The starting design is an antibody Fv that lies along a helix of XF_1567/XF_1672, an uncharacterized protein from Xylella fastidiosa. Its light chain (LC) covers the beginning of the helix, while its heavy chain (HC) follows the later turns and reaches the acidic C-terminal tail. All structures and binding changes here come from a model's assessment of each variant, and none is measured.

Target sequence: MRQTRVEVILPPQGVLQPCEAPELGRVDTVRDLLNQTLGWRFAYEQCAAQVRCVAAWAQAASVGQPWSADGCGEEAE

Starting design: VH: EVQLVQSGAEVKKPGASVKVSCKASGYTFTFYFLHWVRQAPGQGLEWIGGILGGFGLIYYRRKFQGRVTMTADTSTSTVYMELSSLRSEDTAVYYCARTGRYKGKFTFALAYWGQGTLVTVSS VL: DVQVTQSPSSLSASVGDRVTITCRSSQSSDDPLYDSELSWYLHKPGKAPQLLIYDASTRASGVPDRFSGSGSGTDFTLTISSLQPEDFATYYCLQDAIPLYTFGQGTKVEIK

Predicted complex (target, then binder):
């Protein structure tokens, strides 16, 4: 019986965590609503960046190429 | 790091227009308002207006309504302010400034400032 | 339109003095949906303004502890607990009532 060796390179554990909803508090004013709107947009983009990072990892892994975590970090401000 | 780099000084004649640019880097351009503030010689700071890149959220101080136009180019992360029908009292240093964010909350104070652009209006 | 008045318009002080600048807004909204916030800025000739205090009392990053802000509603105060030579500048308060932003007229602090 022939043995087949499979090597699996996994993404960092951090990019596999579920995206968190922001904690934005009460909405009492127009300012609060605007802040919550921007906060949800930011959270969405951070979550989308995680998915792009996993996709880049999966592409590299599927063809056995080196993978870099460049750009898999949180957006600076 | 957040940076706002403005276009160079301008000399204009009365009645002309000027367009000042503010190129942003180091952050996601569409999440933060950019504002324009000026200071004429011997005068205090004066707010002109603000724009949220990527959305059509633009507001001008009434004094400038009809003479100022702010636009944003998201592909270059650049905001423009155009002031028309220039007068000598429009001579000033023009600043762009970005709102801030602290501990996950968007704040609306002017946290980051460009270097300023001198606009001189003279005959 | 909102009027924002600083007091005093100018002052002279010595290194080590405690300096207090006040900012008063003419607007007090009766509509609870619209609030305002106040921030303080330092401005030296030839340089861009610098944010000192936002949300009335929170120091911006890198701002020394000698700067503090207080107040609410229509009356606000910036305090410099021990004036340093580098603190000579013009100070501005800024009220934002989104979307409208209004600066005070400024307070020039001169070092003796």
């Amino acid at each position: 019986m022939r043995q087949t060796r499979v090597e699996v390179i996994l993404p960092p554990q951090g990019v596999l965590q579920p995206c968190e909803a922001p904690e934005l508090g009460r909405v009492d004013t127009v300012r609060d609503l605007l802040n919550q709107t921007l906060g949800w947009r930011f959270a969405y983009e951070q979550c989308a960046a995680q998915v792009r990072c996993v996709a880049a990892w999966a592409q590299a892994a599927s063809v056995g190429q080196p993978w870099s975590a460049d750009g898999c970090g949180e957006e600076a401000e | 790091e957040v940076q706002l780099v403005q276009s160079g000084a301008e000399v204009k004649k009365p009645g002309a227009s000027v367009k000042v640019s503010c190129k942003a880097s180091g952050y996601t351009f569409t999440f933060y308002f950019l504002h324009w503030v000026r200071q004429a010689p011997g005068q205090g700071l004066e707010w002109i207006g603000g724009i949220l890149g990527g959305f059509g959220l633009i507001y001008y101080r009434r004094k400038f309504q009809g003479r100022v136009t702010m636009t944003a180019d998201t592909s270059t992360s650049t905001v423009y302010m155009e002031l028309s029908s220039l007068r000598s009292e429009d001579t000033a240093v023009y600043y762009c400034a970005r709102t801030g964010r602290y501990k996950g909350k968007f704040t609306f104070a002017l946290a980051y400032w460009g270097q300023g652009t001198l606009v001189t209006v003279s005959s | 339109d909102v009027q924002v008045t600083q007091s005093p318009s100018s002052l002279s002080a010595s290194v080590g003095d405690r300096v207090t600048i006040t900012c008063r807004s003419s607007q007090s909204s009766d509509d609870p949906l619209y609030d305002s916030e106040l921030s303080w800025y330092l401005h030296k000739p030839g340089k861009a303004p610098q944010l000192l205090i936002y949300d009335a009392s929170t120091r911006a990053s890198g701002v020394p502890d000698r700067f503090s802000g207080s107040g609410s509603g229509t009356d606000f105060t910036l305090t410099i607990s021990s004036l340093q030579p580098e603190d000579f500048a013009t100070y501005y308060c800024l009220q934002d009532a989104i979307p409208l932003y209004t600066f005070g007229q400024g307070t020039k602090v001169e070092i003796k």

Numbering is sequential along each chain, with no antibody scheme, and residues without an HC or LC label are the target's. LC Asp35, LC Glu37 and LC Asp96 form salt bridges with Arg31, while HC Phe108 and LC Ile98 rest against Arg31 and Leu34. Farther along, HC Phe106 covers Leu38, Gly39 and Phe42, and HC Thr28 hydrogen-bonds to Glu75 in the tail.

Round 1 tries HC F31L + HC G53P + HC K103N. HC Phe31 lies against Arg41, Phe42 and Glu45; the others have no lasting contact. Predicted affinity is higher, and the variant becomes the incumbent. HC Leu31 keeps Arg41 and Phe42, while HC Leu52 now meets Leu38 and HC Phe55 meets Thr37. The smaller side chain or the stiffening proline may help seat CDR-H2, though no swap is isolated.

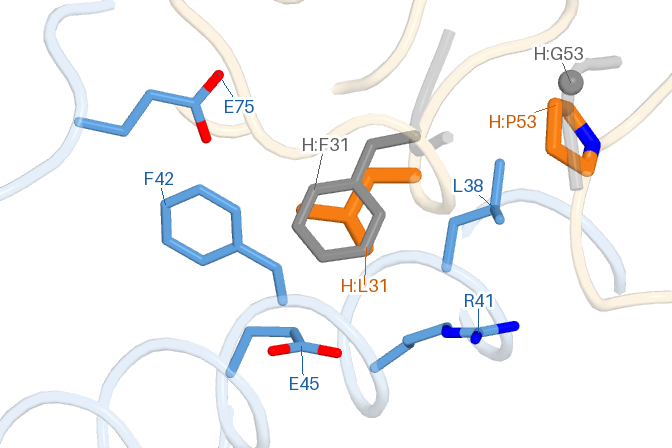
HC F31L and HC G53P near Leu38, Arg41, Phe42 and Glu45, with old side chains gray, new ones orange and target residues blue. In every panel, a dashed line is a polar contact in that particular model; the description keeps to bonds found in a majority of the models.

Round 2 combines HC Y27R + HC F106T + LC P32Q + LC S36D. HC Phe106 covers Leu38 and Phe42 and bonds to Asn35 through its backbone; the rest only graze the target. The set is predicted to be neutral, so the incumbent stays. HC Thr106 loses Phe42, while HC Arg27 hydrogen-bonds to the backbone of Glu74 and Ala76, perhaps offsetting that loss.

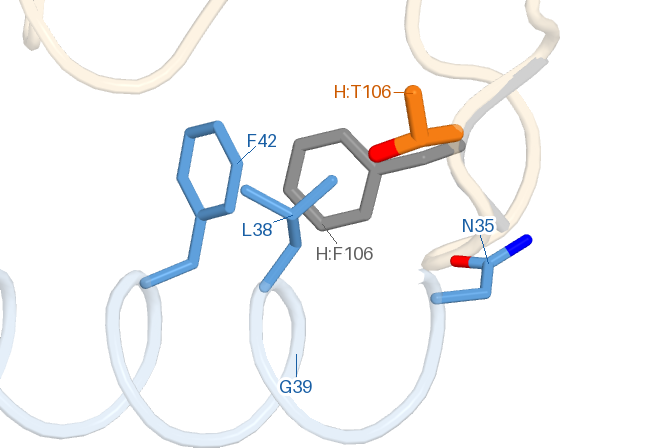
HC F106T beside Asn35, Leu38, Gly39 and Phe42.

Round 3 brings HC F55L + HC Y102R + HC K105R + LC T58S. HC Phe55 contacts Thr37 and Arg41, HC Lys105 brushes Asn35, and the others stand clear. The calculation slightly favors the variant, which takes over. HC Leu55 has no stable contact, but HC Arg105 rests on Asn35 and pairs with Asp32, and HC Arg102 approaches Glu77. Better charge matching may account for the small gain.

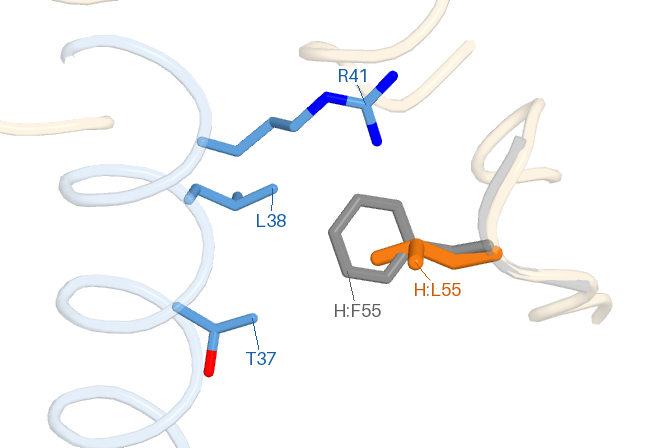
HC F55L near Thr37, Leu38 and Arg41.

Round 4 tests HC R105S + LC P32H + LC D96E. HC Arg105 pairs with Asp32, LC Asp96 pairs with Arg31, and LC Pro32 skims Asp28 and Thr29. Predicted affinity is lower. LC Glu96 preserves the Arg31 bonds and LC His32 remains peripheral, but HC Ser105 gives up Asp32. That loss may contribute, as may lost hydrogen bonds between HC Thr28 and Glu75.

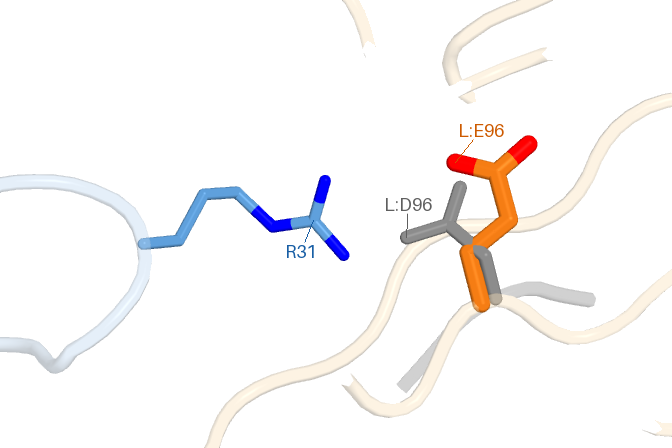
LC D96E beside Arg31.

Round 5 makes HC T28N + LC D35E + LC S36W. HC Thr28 bonds to Glu75, LC Asp35 holds Thr29 and Arg31, and LC Ser36 grazes Arg31. The swaps are predicted to destabilize the complex. HC Asn28 loses the Glu75 bonds, and the longer LC Glu35 leaves Arg31 to sit near the like-charged Asp32. The backbone bond from LC Leu33 to Val30 also goes, suggesting a displaced CDR-L1.

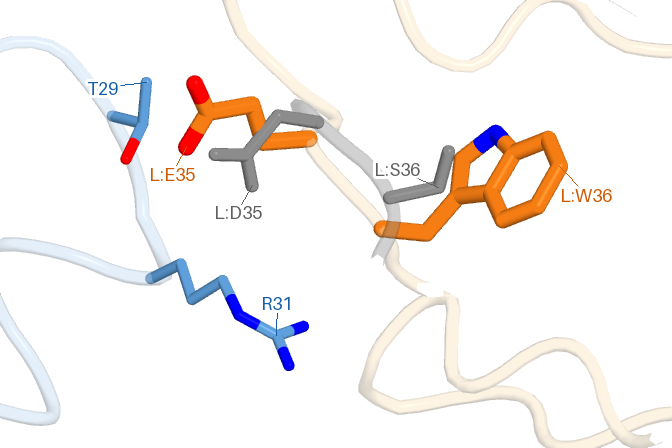
LC D35E and LC S36W near Thr29 and Arg31.

Round 6 is HC R105L + HC F108T + LC E37K. The old residues respectively pair with Asp32, cover Arg31, Leu34 and Leu38, and pair with Arg31. By the model, this variant is far less likely to bind. It has no reliable placement, so new contacts cannot be read. A lysine facing Arg31 and the loss of a central aromatic ring are both plausible causes.

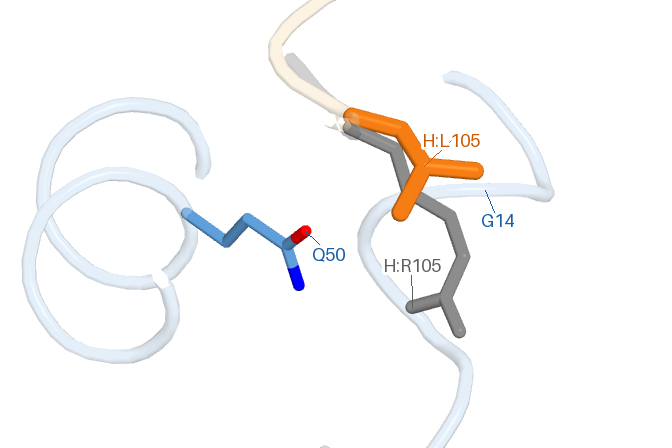
HC R105L with Gly14 and Gln50, the old binder superimposed on the new pose.

Round 7 introduces HC G54L + LC D35P + LC P99R. Of the old residues, only LC Asp35 engages the target, at Thr29 and Arg31. The set is predicted to be beneficial and is carried forward. HC Leu54 now leans on Arg41, whose long side chain offers nonpolar surface. LC Pro35 keeps Thr29 and the backbone bond to Arg31, so a salt bridge here appears dispensable. LC Arg99 stays clear. Added packing or a stiffer CDR-L1 could explain the gain.

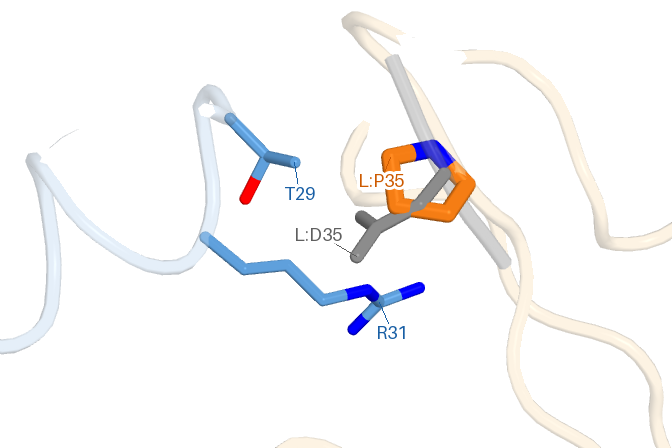
LC D35P beside Thr29 and Arg31.

Round 8 tries HC R101I + LC Y34M + LC I98S. HC Arg101 lies on Phe42 and pairs with Glu77, LC Tyr34 covers Val30, and LC Ile98 contacts Arg31 and Leu34. The calculation strongly disfavors the variant and settles on no dependable pose. Weakening both ends of the interface together may be the cause.

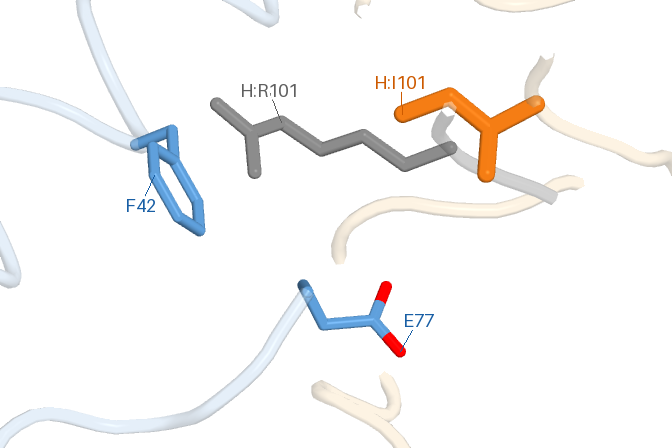
HC R101I with Phe42 and Glu77.

Round 9 combines HC R101L + HC R102I + LC L33T. HC Arg101 holds Phe42 and Glu77, HC Arg102 brushes Glu77, and LC Leu33 bonds backbone to backbone with Val30. Predicted affinity is much lower. LC Thr33 keeps its bond and HC Leu101 still reaches Phe42, but Glu77 loses the salt bridge and its bonds to the backbone of HC Asn103 and HC Gly104. Positive charge in CDR-H3 probably helps secure the tail.

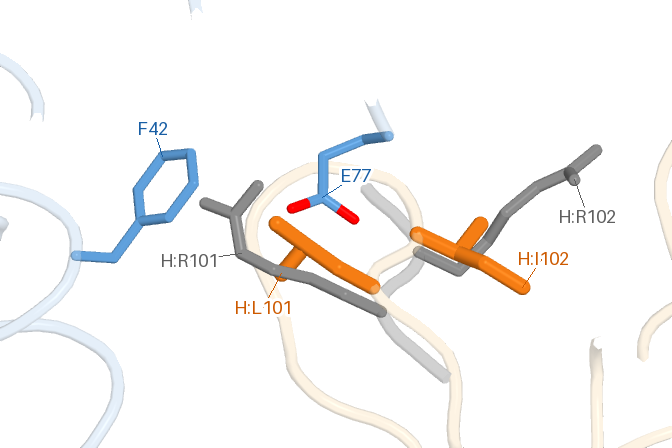
HC R101L and HC R102I near Phe42 and Glu77.

Round 10 tests HC R102K + LC P32L + LC Y34L + LC I98G. The first two sites are peripheral, while LC Tyr34 covers Val30 and LC Ile98 meets Arg31 and Leu34. The set is predicted to be deleterious. LC Leu34 hardly reaches Val30, and LC Gly98 only skims Arg31, which points to lost packing at the start of the helix.

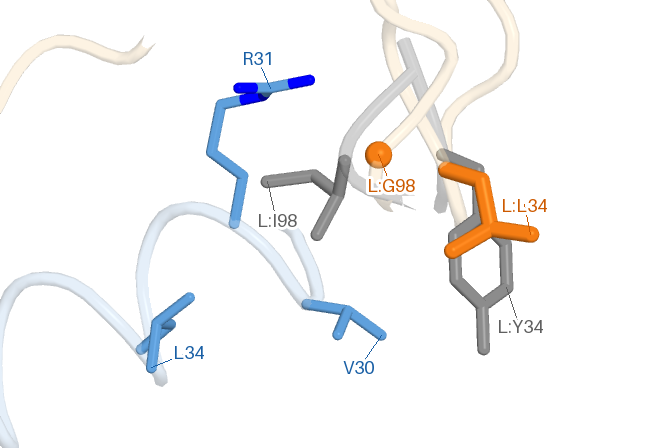
LC I98G and LC Y34L near the target's Val30, Arg31 and Leu34.

Round 11 makes one swap, LC A97N, at a CDR-L3 alanine that just grazes Arg31. It is predicted to stabilize the complex and joins the incumbent. The asparagine touches Arg31 just as lightly, so the gain belongs to this swap but the contacts do not explain it.

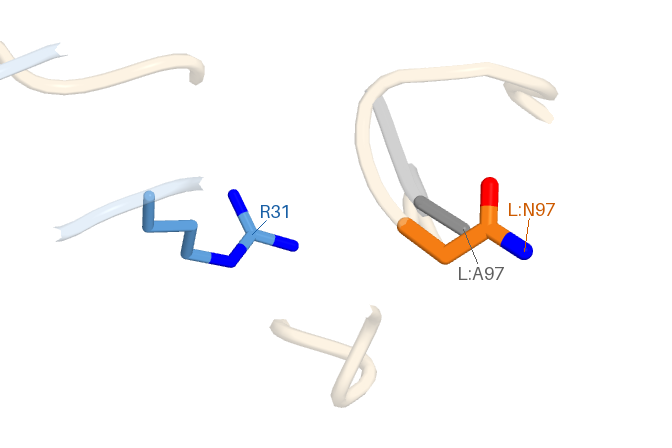
LC A97N beside Arg31.

Round 12 tries LC D96R, replacing an aspartate that holds Arg31 by a salt bridge and a backbone hydrogen bond. Predicted affinity is far lower, and the model cannot place the antibody with confidence. Repulsion between the new arginine and Arg31 is the likely reason.

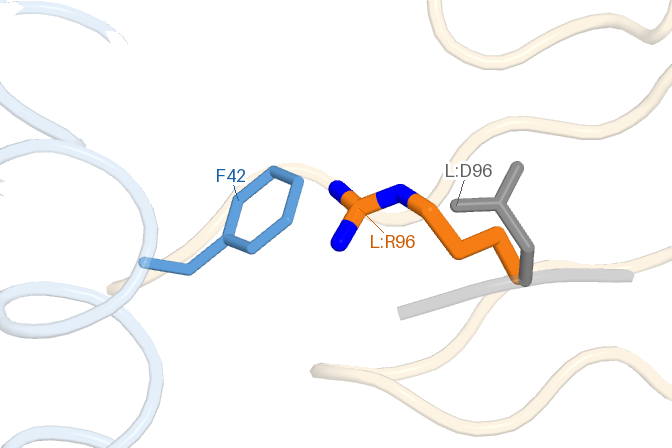
LC D96R with Phe42, the old binder overlaid on the new pose.

Round 13 brings HC Y27R + HC Y112A + LC D96W. HC Tyr27 brushes Glu75, HC Tyr112 bonds to the Glu77 backbone, and LC Asp96 pairs with Arg31. The variant is slightly disfavored by the calculation. HC Ala112 loses contact and LC Trp96 merely rests against Arg31, while HC Arg27 bonds to Gly71, Gly73 and Glu75. Those bonds may soften the losses, and neutral bulk beside Arg31 seems better tolerated than positive charge.

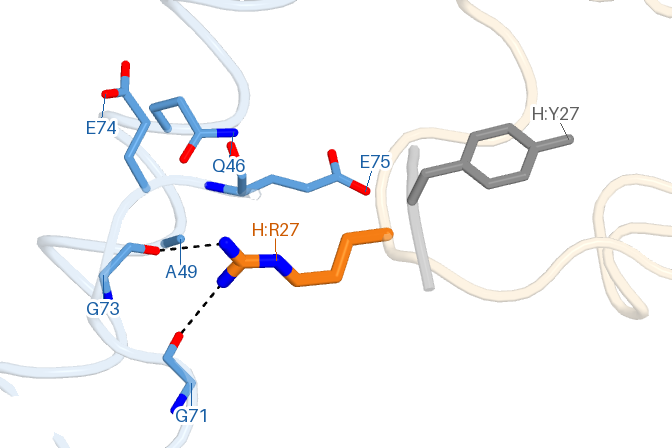
HC Y27R near Gly71, Gly73, Glu74 and Glu75.

Round 14 is LC E37Y, at a glutamate that lies against Arg31 and forms a salt bridge with it. The swap is predicted to be neutral and is not kept. The tyrosine still contacts Arg31, and although LC Asp96 also loses its bridge, LC Asp55 forms one. Arg31 can apparently change acidic partners at little cost.

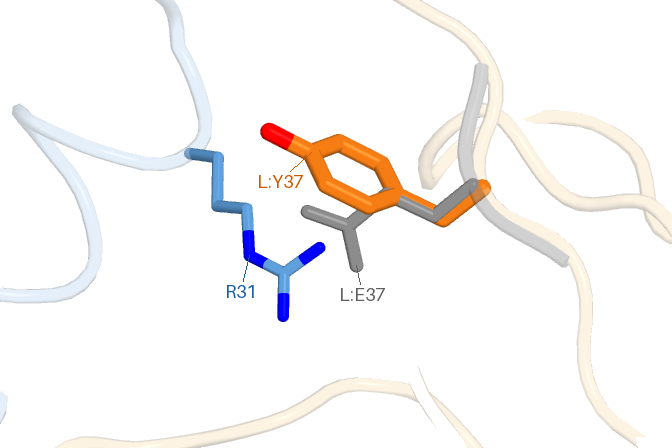
LC E37Y beside Arg31.

Round 15 combines HC Y32W + HC L55H + LC P32K + LC I98D. HC Leu55 touches Thr37, LC Ile98 covers Arg31 and Leu34, and the others make glancing contact. By the model, the variant is much less likely to bind, and no trustworthy pose emerges. A charge placed against Leu34 may be costly, but the four effects cannot be separated.

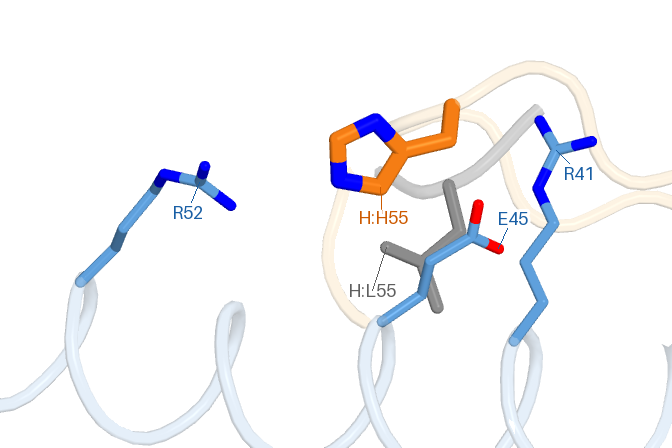
HC L55H with Arg41, Glu45 and Arg52, the old binder superimposed on the new pose.

Round 16 tests HC Y32I + HC G104K + LC L33W. HC Tyr32 skims Phe42 and Glu75, while the backbones of HC Gly104 and LC Leu33 bond to Glu77 and Val30 respectively. Predicted affinity is lower. LC Trp33 spreads over Val27 through Val30 and the target's Leu33, but HC Arg101 loses its salt bridge to Glu77, and HC Asn103 and HC Lys104 lack the backbone bonds to it. Glycine may permit a loop shape that matters more than the extra packing.

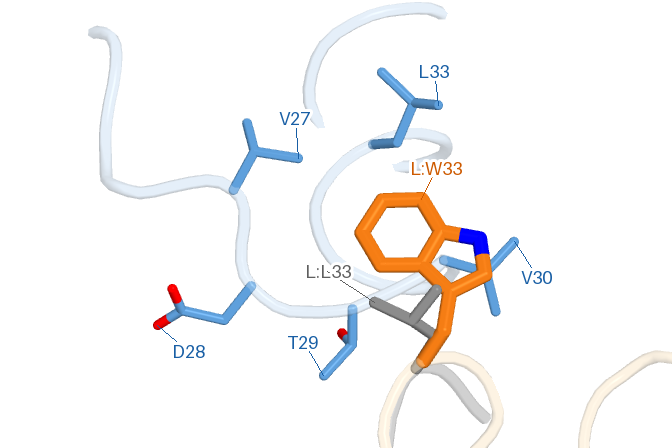
LC L33W with the target's Val27, Asp28, Thr29, Val30 and Leu33.

Round 17 makes HC T28I, where threonine bonds to Glu75 through both side chain and backbone. Predicted affinity is about unchanged, and the incumbent stands. Isoleucine keeps the backbone bond and lies against Phe42, Glu45 and Glu75, which may balance the missing hydroxyl and a looser CDR-H3 hold on Glu77.

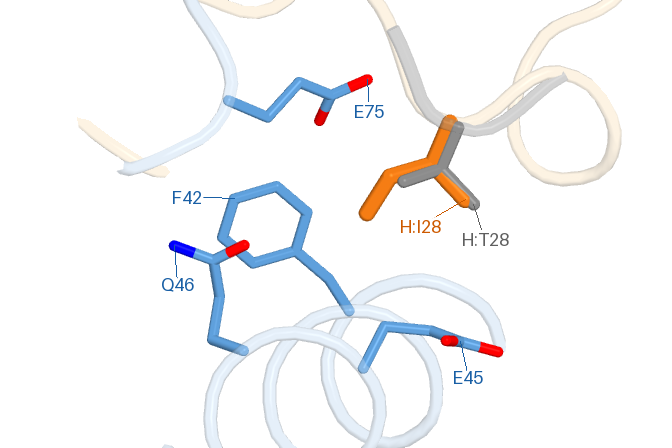
HC T28I near Phe42, Glu45, Gln46 and Glu75.

Round 18 tries HC F106W + LC Y34F + LC I98D. HC Phe106 covers Leu38 and Phe42, LC Tyr34 meets Val30, and LC Ile98 lies on Arg31 and Leu34. The swaps are predicted to destabilize the complex. Both new aromatics keep their contacts, and HC Trp106 adds Gly39. LC Asp98, however, loses the packing, and nearby backbone bonds to Arg31 disappear, making it the likeliest cause.

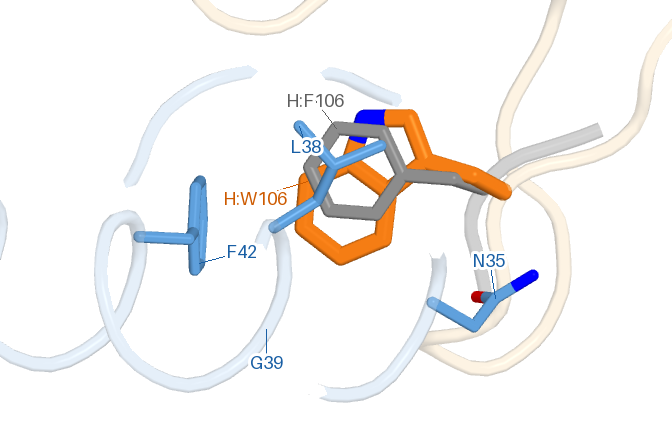
HC F106W beside Asn35, Leu38, Gly39 and Phe42.

Round 19 brings HC Y27H + HC L54D + HC R102K + LC Y34V. HC Leu54 rests on Arg41, LC Tyr34 rests on Val30, and the others graze the tail. The calculation disfavors the set. LC Val34 retains Val30, and HC Asp54 gains a salt bridge to Arg41 but sits close to Glu45. That repulsion, with lost CDR-H3 backbone bonds to Glu77, may outweigh the new pair.

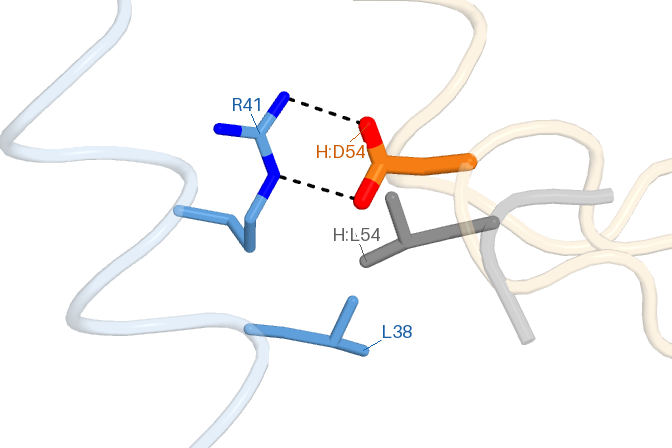
HC L54D near Leu38 and Arg41.

The best design is the incumbent from round 11, carrying HC F31L + G53P + G54L + F55L + Y102R + K103N + K105R and LC D35P + T58S + A97N + P99R. Its predicted affinity is far higher than the start's, and its modelled interface is moderately confident.

Final design: VH: EVQLVQSGAEVKKPGASVKVSCKASGYTFTLYFLHWVRQAPGQGLEWIGGILPLLGLIYYRRKFQGRVTMTADTSTSTVYMELSSLRSEDTAVYYCARTGRRNGRFTFALAYWGQGTLVTVSS VL: DVQVTQSPSSLSASVGDRVTITCRSSQSSDDPLYPSELSWYLHKPGKAPQLLIYDASSRASGVPDRFSGSGSGTDFTLTISSLQPEDFATYYCLQDNIRLYTFGQGTKVEIK

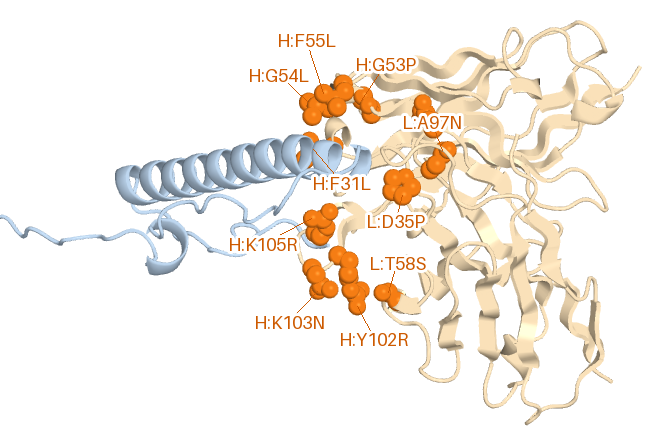
The whole final complex, with the target pale blue, the binder pale orange and side chains that differ from the start as orange spheres.

The predictions favor a binder with an acidic end, a nonpolar middle and a basic end. Arg31 wants an acidic partner, supplied here by LC Asp96 and LC Glu37, although individual salt bridges can be traded. Asparagine is preferred to alanine at LC 97. The strip of Val30, Leu34, Leu38 and Phe42 suits the aromatic and aliphatic side chains of LC Tyr34, LC Ile98, HC Phe108 and HC Phe106, with leucines at HC 31 and HC 54 against Arg41. At the tail, the model favors HC Arg101 and the backbone of HC Asn103 and HC Gly104 around Glu77, while HC 28 accepts threonine or isoleucine beside Glu75.

The clearest predicted liability is positive charge facing Arg31, shown by a single swap at LC 96. Combined swaps also argue, less directly, against small or polar residues at LC 98, nonpolar replacements for HC Arg101, a side chain at HC 104, and acids that land beside Asp32 or Glu45.